The target is an MbcA/ParS/Xre antitoxin family protein from Paenibacillus. Its binding site combines helical surfaces, a loop and the C-terminal tail.

Target sequence: MSDIYDIYGEKYNKDSWQKFVDIHQELYDPIDPLLKTKMSQTTIPKDIQIVLLAKLGEYTFQWIERTIPALDHQTPLSYLQTEQGTNALRAAIMRMPN

Starting minibinder, 80 residues: SMSKREILELIFLKANAFWLSEHAGDDEGVEKYRRETVDLIENNLNEDARKEWYELIEEGPFLTSEELRARAKAIIDKYA

A model of the two together, with the target as the first chain:
């Protein structure tokens, strides 16, 4: 059991996340439609797709499969396997430095 | 030479690069920026300031950018 995973789950706040998605919508809207189409073919929830493309662009497709130190050296895809993990990932994404 | 405030601001800049590397999966950046941050802290700050910075660095992965900036500003203002 990862302390980091549990802490992110405890930090997740649905209203804060929705505001974060809303902020990133403007950055998402002009993104290359080919990237949006590629992202839409994944099982990643739409709200997360919006934020990831806005923040990481094309690197998103490598990032989701990499072991990430901030995720206790686990992959974003492994977090996405459960609803609890998906919320933990949302909290972790909100903590990416600008 | 750098003022005390400039040193404190540089520490935040390096710590931010460290956190960014951790989230991006940049393993080389993680090692580089961790070392640079620690070196600045150890070479320039008294014990009290060191404790506050290390506490923030440890908590940093769990804070939003807004929370990080506010906490870093408080430390910088206190010790500048």
């Amino acid at each position: 059991m990862s302390d980091i995973y549990d802490i992110y789950g405890e930090k997740y706040n649905k209203d804060s996340w929705q505001k974060f998605v809303d902020i990133h919508q403007e950055l998402y809207d002009p993104i290359d439609p080919l990237l949006k189409t590629k992202m839409s073919q994944t099982t990643i929830p739409k709200d997360i797709q919006i934020v990831l493309l806005a923040k990481l662009g094309e690197y998103t497709f490598q990032w989701i499969e990499r072991t990430i130190p901030a995720l206790d050296h686990q992959t974003p895809l492994s977090y996405l396997q459960t609803e609890q993990g998906t919320n933990a990932l949302r909290a972790a994404i909100m903590r990416m430095p600008n | 030479s750098m003022s005390k405030r400039e040193i404190l601001e540089l520490i935040f800049l390096k710590a931010n690069a460290f956190w960014l590397s951790e989230h991006a999966g940049d393993d080389e950046g993680v090692e580089k920026y961790r070392r640079e941050t620690v070196d600045l802290i150890e070479n320039n700050l008294n014990e009290d300031a060191r404790k506050e910075w290390y506490e923030l660095i440890e908590e940093g992965p769990f804070l939003t950018s807004e929370e990080l900036r506010a906490r870093a500003k408080a430390i910088i203002d206190k010790y500048a």

At the start, binder residues 20 to 25, around the end of helix 1, lay against target residues including Tyr59, Pro69, Ala70 and Pro97. A binder loop carrying Pro61 and Phe62 met the target's Ile4, Ile7, Tyr8 and Arg95. All structures and effects here came from comparing computed complexes, not from measurements. Each mutant was made from the best design so far, called the parent sequence.

## Mutant 1: G25Q

In this model, G25Q appeared to leave the binder far worse at binding the target. Gly25, just after helix 1, had made a backbone hydrogen bond to target Arg66, and the mutant could not be placed reliably. This turn may need a backbone shape that glycine adopts more easily.

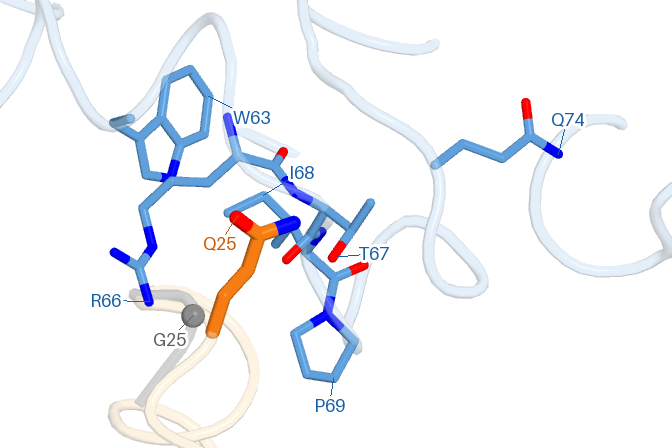
G25Q overlaid on the parent pose, with the old residue gray, the new one orange, and target residues including Trp63, Arg66 and Pro69 blue. Throughout, dashed lines are the polar contacts of just the one model drawn; the description keeps to bonds found in a majority of the models.

## Mutant 2: T64W

The model suggested that T64W severely hindered recognition of the target. Binder loop residue Thr64 had only grazed target Met94 and Arg95, yet tryptophan left no convincing complex, perhaps for lack of room.

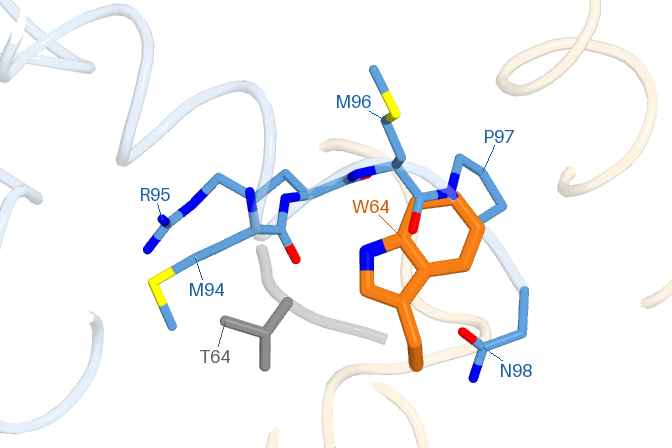
T64W on the parent pose, near target Met94, Arg95 and Pro97.

## Mutant 3: L63R

The L63R variant looked like a much worse binder than the parent sequence in the prediction. The binder's Leu63 had brushed target Arg95 from the same loop, and with arginine the docking became uncertain. Repulsion between positive charges is one possibility, and a disturbed loop is another.

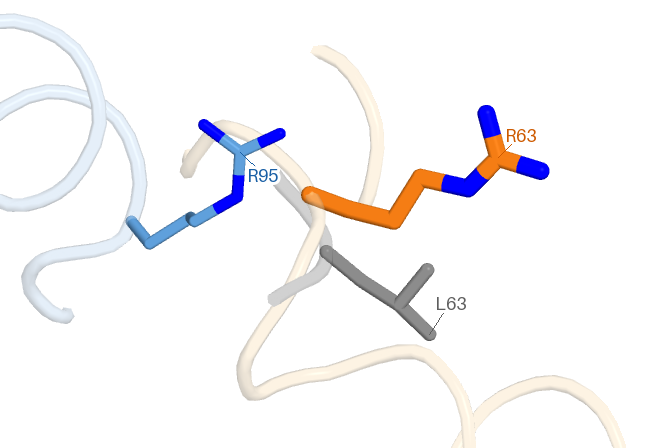
L63R beside target Arg95.

## Mutant 4: F62D

For the F62D variant, binding was predicted to be far worse. Binder Phe62 had rested against target Ile4, Ile7 and Tyr8, with its backbone hydrogen-bonded to Arg95. No dependable arrangement remained, probably because a small, charged aspartate cannot cover that greasy patch.

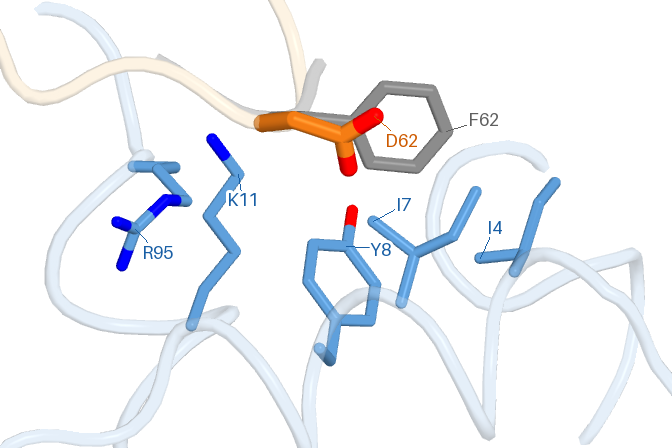
F62D on the parent pose, facing target Ile4, Ile7 and Tyr8.

## Mutant 5: H23L

Once H23L was made, the modelled interaction was badly undermined. His23, in binder helix 1, had nestled among target Ala70, Arg95, Met96 and Pro97, hydrogen-bonding to the Arg95 backbone and, through its own backbone, to Trp63. Leucine lacks the flat, polar ring, which may explain why no clear binding mode emerged.

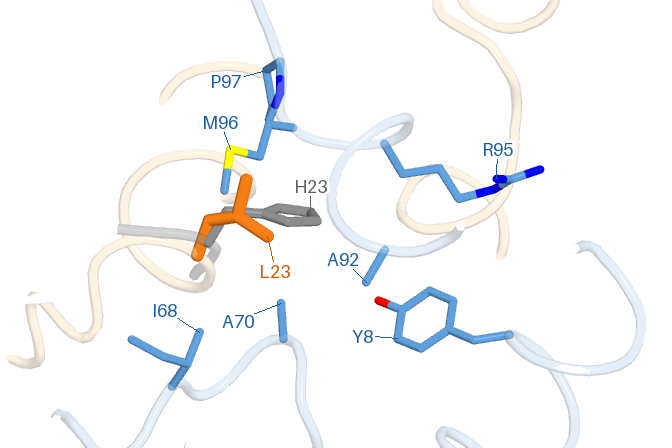
H23L on the parent pose, among target Ala70, Arg95, Met96 and Pro97.

## Mutant 6: E67W

I'd call E67W a heavy loser for predicted binding. Glu67, in binder helix 4, had no consistent contact with the target, yet the mutant had no trustworthy placement. The contacts don't explain this one.

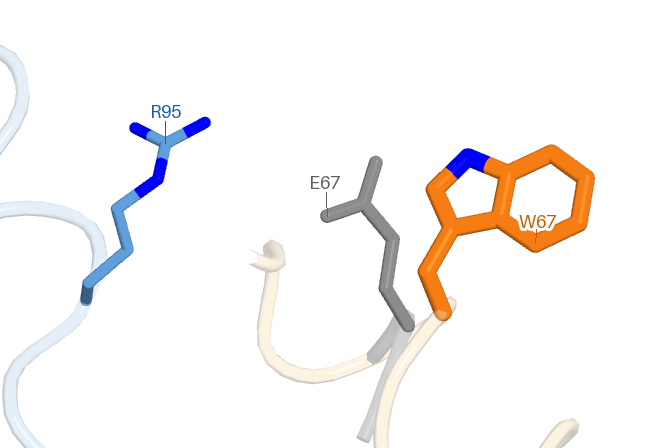
E67W on the parent pose, with target Arg95.

## Mutant 7: P61L

In this model, P61L appeared to make the binder far better at binding the target. This loop position kept its backbone hydrogen bond to target Tyr8 and gained packing against target Ala70. Leucine's longer reach probably buried more nonpolar surface, and removing proline may also have relaxed the loop. This became the parent sequence.

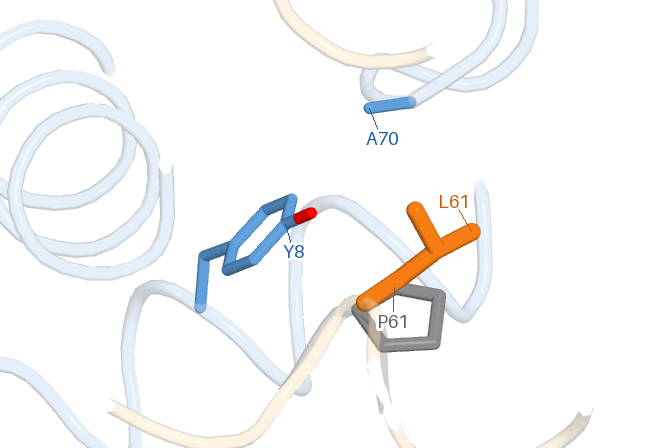
P61L with target Tyr8 and Ala70.

## Mutant 8: V30A

The model suggested that V30A greatly hindered recognition. Val30, in binder helix 2, had lightly touched target Pro69. Alanine lost that contact, and binder Trp19 also stopped packing against target Pro97, so valine may have helped hold helix 1 in position.

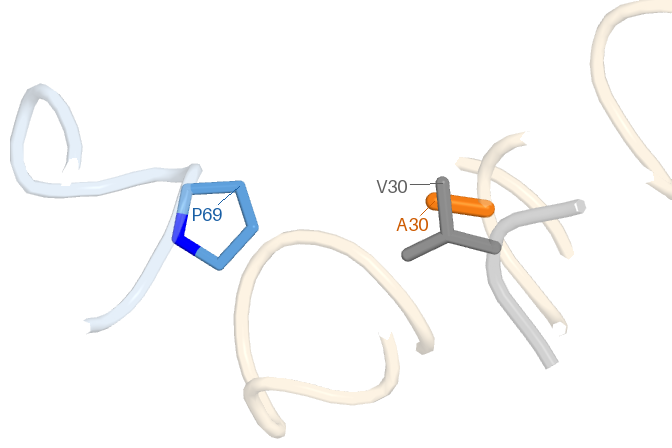
V30A near target Pro69.

## Mutant 9: H23V/L61W

The H23V/L61W variant looked like a far worse binder than the parent sequence, with no reliable predicted complex. It removed both the histidine ring that bonded to the target's Arg95 backbone and the leucine lying against target Ala70. H23L makes me suspect the histidine loss, but neither change was tested alone.

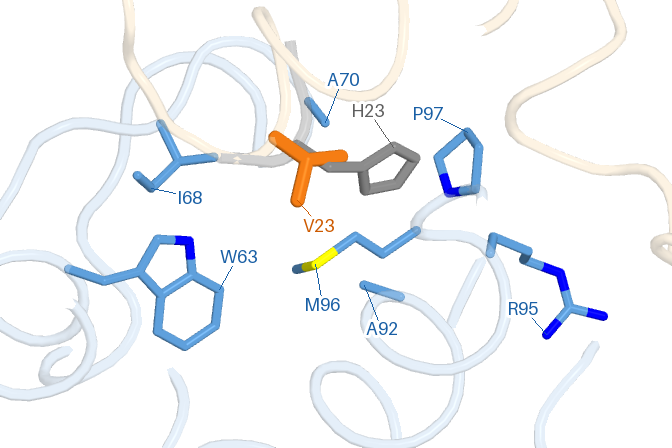
H23V from this pair on the parent pose, near target Trp63, Ala70 and Arg95.

## Mutant 10: E22P

For the E22P variant, computed binding was much worse. Binder Glu22 had leaned on target Pro69 and shared a backbone-to-backbone hydrogen bond with Ala70. Proline lacks an amide hydrogen and tends to distort helices, which could explain why the mutant found no settled position.

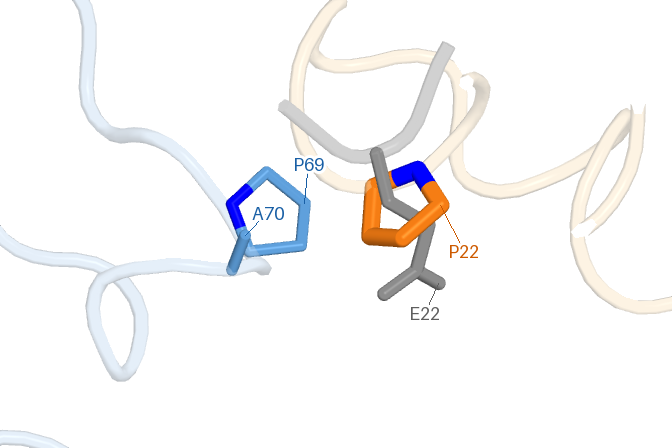
E22P beside target Pro69 and Ala70.

## Mutant 11: F62Q

Once F62Q was made, the predicted interaction was severely weakened. In this parent sequence, Phe62 touched target Lys11 as well as Ile4, Ile7 and Tyr8. Neutral glutamine, like aspartate, gave no credible complex, suggesting that losing the hydrophobic ring mattered regardless of charge.

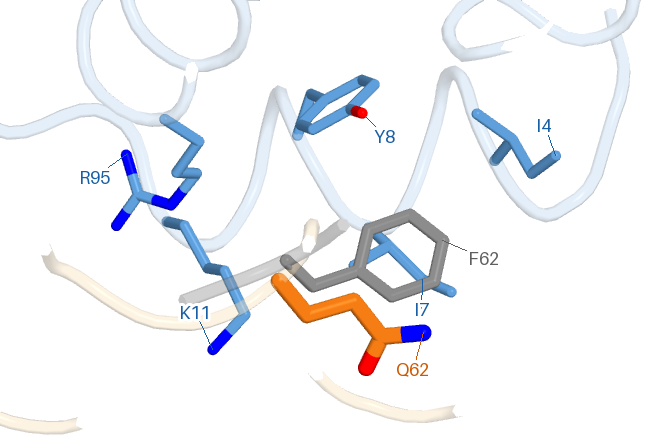
F62Q on the parent pose, facing target Ile4, Ile7, Tyr8 and Lys11.

## Mutant 12: F62W

I'd call F62W a loser for modelled binding, though by a smaller margin than the polar replacements. Tryptophan packed against the same target residues and kept the backbone bond to Arg95. The contacts alone don't explain the drop, but the larger ring may have fitted less neatly.

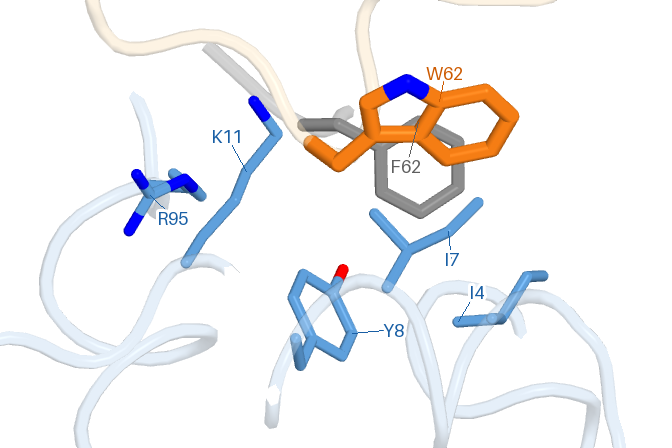
F62W against target Ile4, Ile7, Tyr8, Lys11 and Arg95.

## Mutant 13: L63A/T64I

In this model, L63A/T64I appeared to leave binding far worse. In the parent sequence, Leu63 skimmed target Arg95 and Thr64 packed against it, whereas the double mutant could not be docked with confidence. Either change might have upset the loop that presents Phe62.

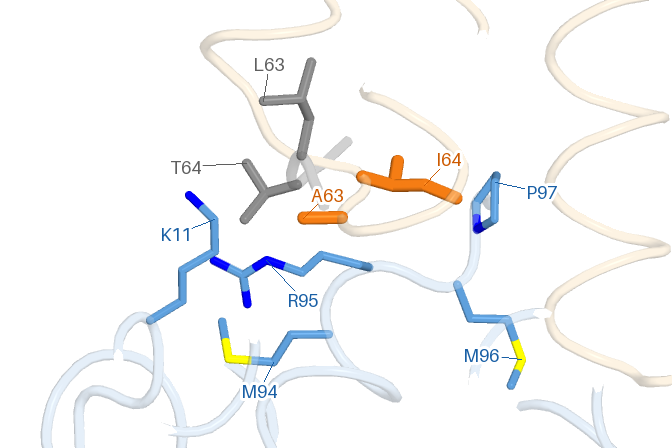
L63A/T64I on the parent pose, near target Lys11, Met94 and Arg95.

## Mutant 14: A24L

The model suggested that A24L enhanced recognition of the target. At the end of binder helix 1, Ala24 had offered target Tyr59 just a backbone hydrogen bond. Leucine kept it and added packing against that tyrosine, a plausible source of the gain. A24L joined P61L in the parent sequence.

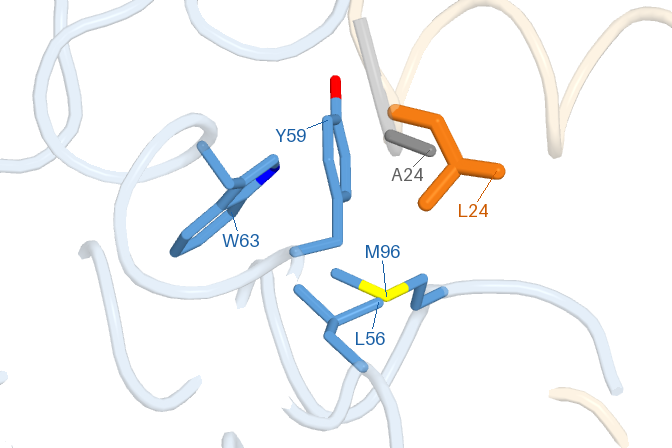
A24L with target Leu56, Tyr59, Trp63 and Met96.

## Mutant 15: W19L/E22L

The W19L/E22L variant looked like a better binder than the parent sequence in the prediction. In helix 1, Leu19 only grazed target Pro97, where tryptophan had packed, while Leu22 kept glutamate's contacts with target Pro69 and Ala70. Elsewhere, binder Asn16 gained a hydrogen bond to the target's Asn98 backbone, and binder Leu24 lost its packing against target Tyr59.

Leucine may suit the nonpolar Pro69 better than glutamate did, or the helix may have shifted favorably. Neither change can be credited alone, and both were carried forward.

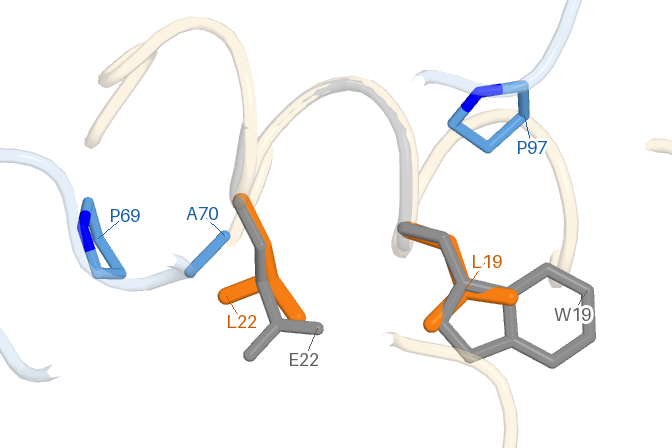
W19L/E22L with target Pro69, Ala70 and Pro97.

## Mutant 16: L13E

For the L13E variant, predicted binding was about the same. Neither residue at this helix 1 position made lasting contact with the target. Binder Arg69 gained a hydrogen bond to the target's Asn98 backbone while binder Ser65 lost one, possibly an even trade. The change was not kept.

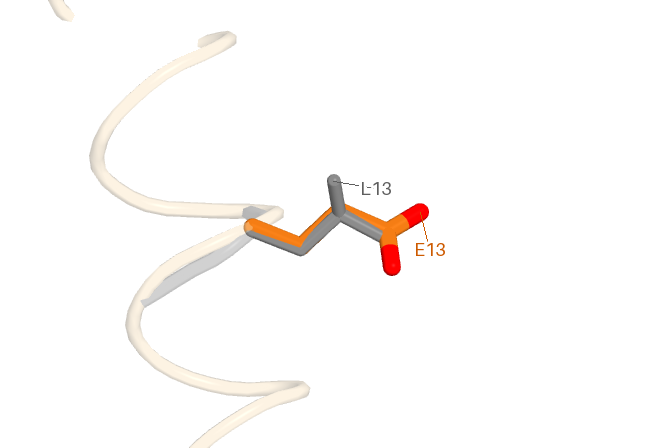
L13E, with no target residue close enough to draw.

## What the target wants

The best design carried W19L/E22L/A24L/P61L and was predicted to bind far better than the start, with a confidently modelled interface.

Final sequence: SMSKREILELIFLKANAFLLSLHLGDDEGVEKYRRETVDLIENNLNEDARKEWYELIEEGLFLTSEELRARAKAIIDKYA

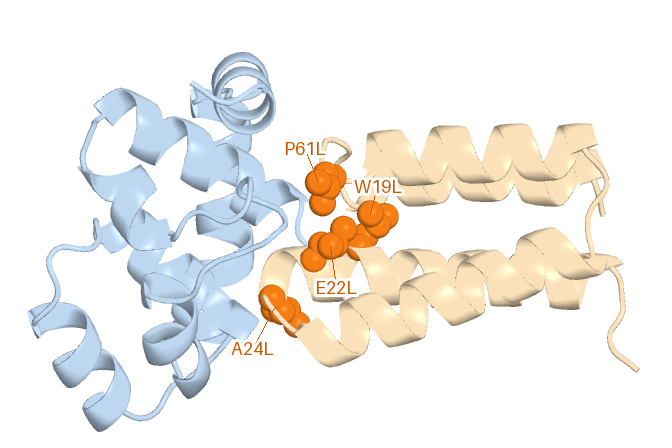
The final complex, with the target pale blue, the binder pale orange and the changed side chains as orange spheres.

The predictions favored two binder anchors: histidine at 23, packing and hydrogen-bonding near the target's C-terminal end, and phenylalanine at 62, covering target Ile4, Ile7 and Tyr8. Around them, they favored leucine at 61 against target Ala70, leucine at 24, and leucines at 19 and 22 taken as a pair. In the final model, binder Leu20 covered target Pro97, while the polar binder residues Asn16 and Ser65 hydrogen-bonded to target Asn98.

The predictions also favored keeping the binder's Gly25, Val30, Leu63, Thor64 and Glu67, even though several made little or no contact. They argued against polar or oversized side chains at 62, aliphatic replacements at 23, and proline at 22.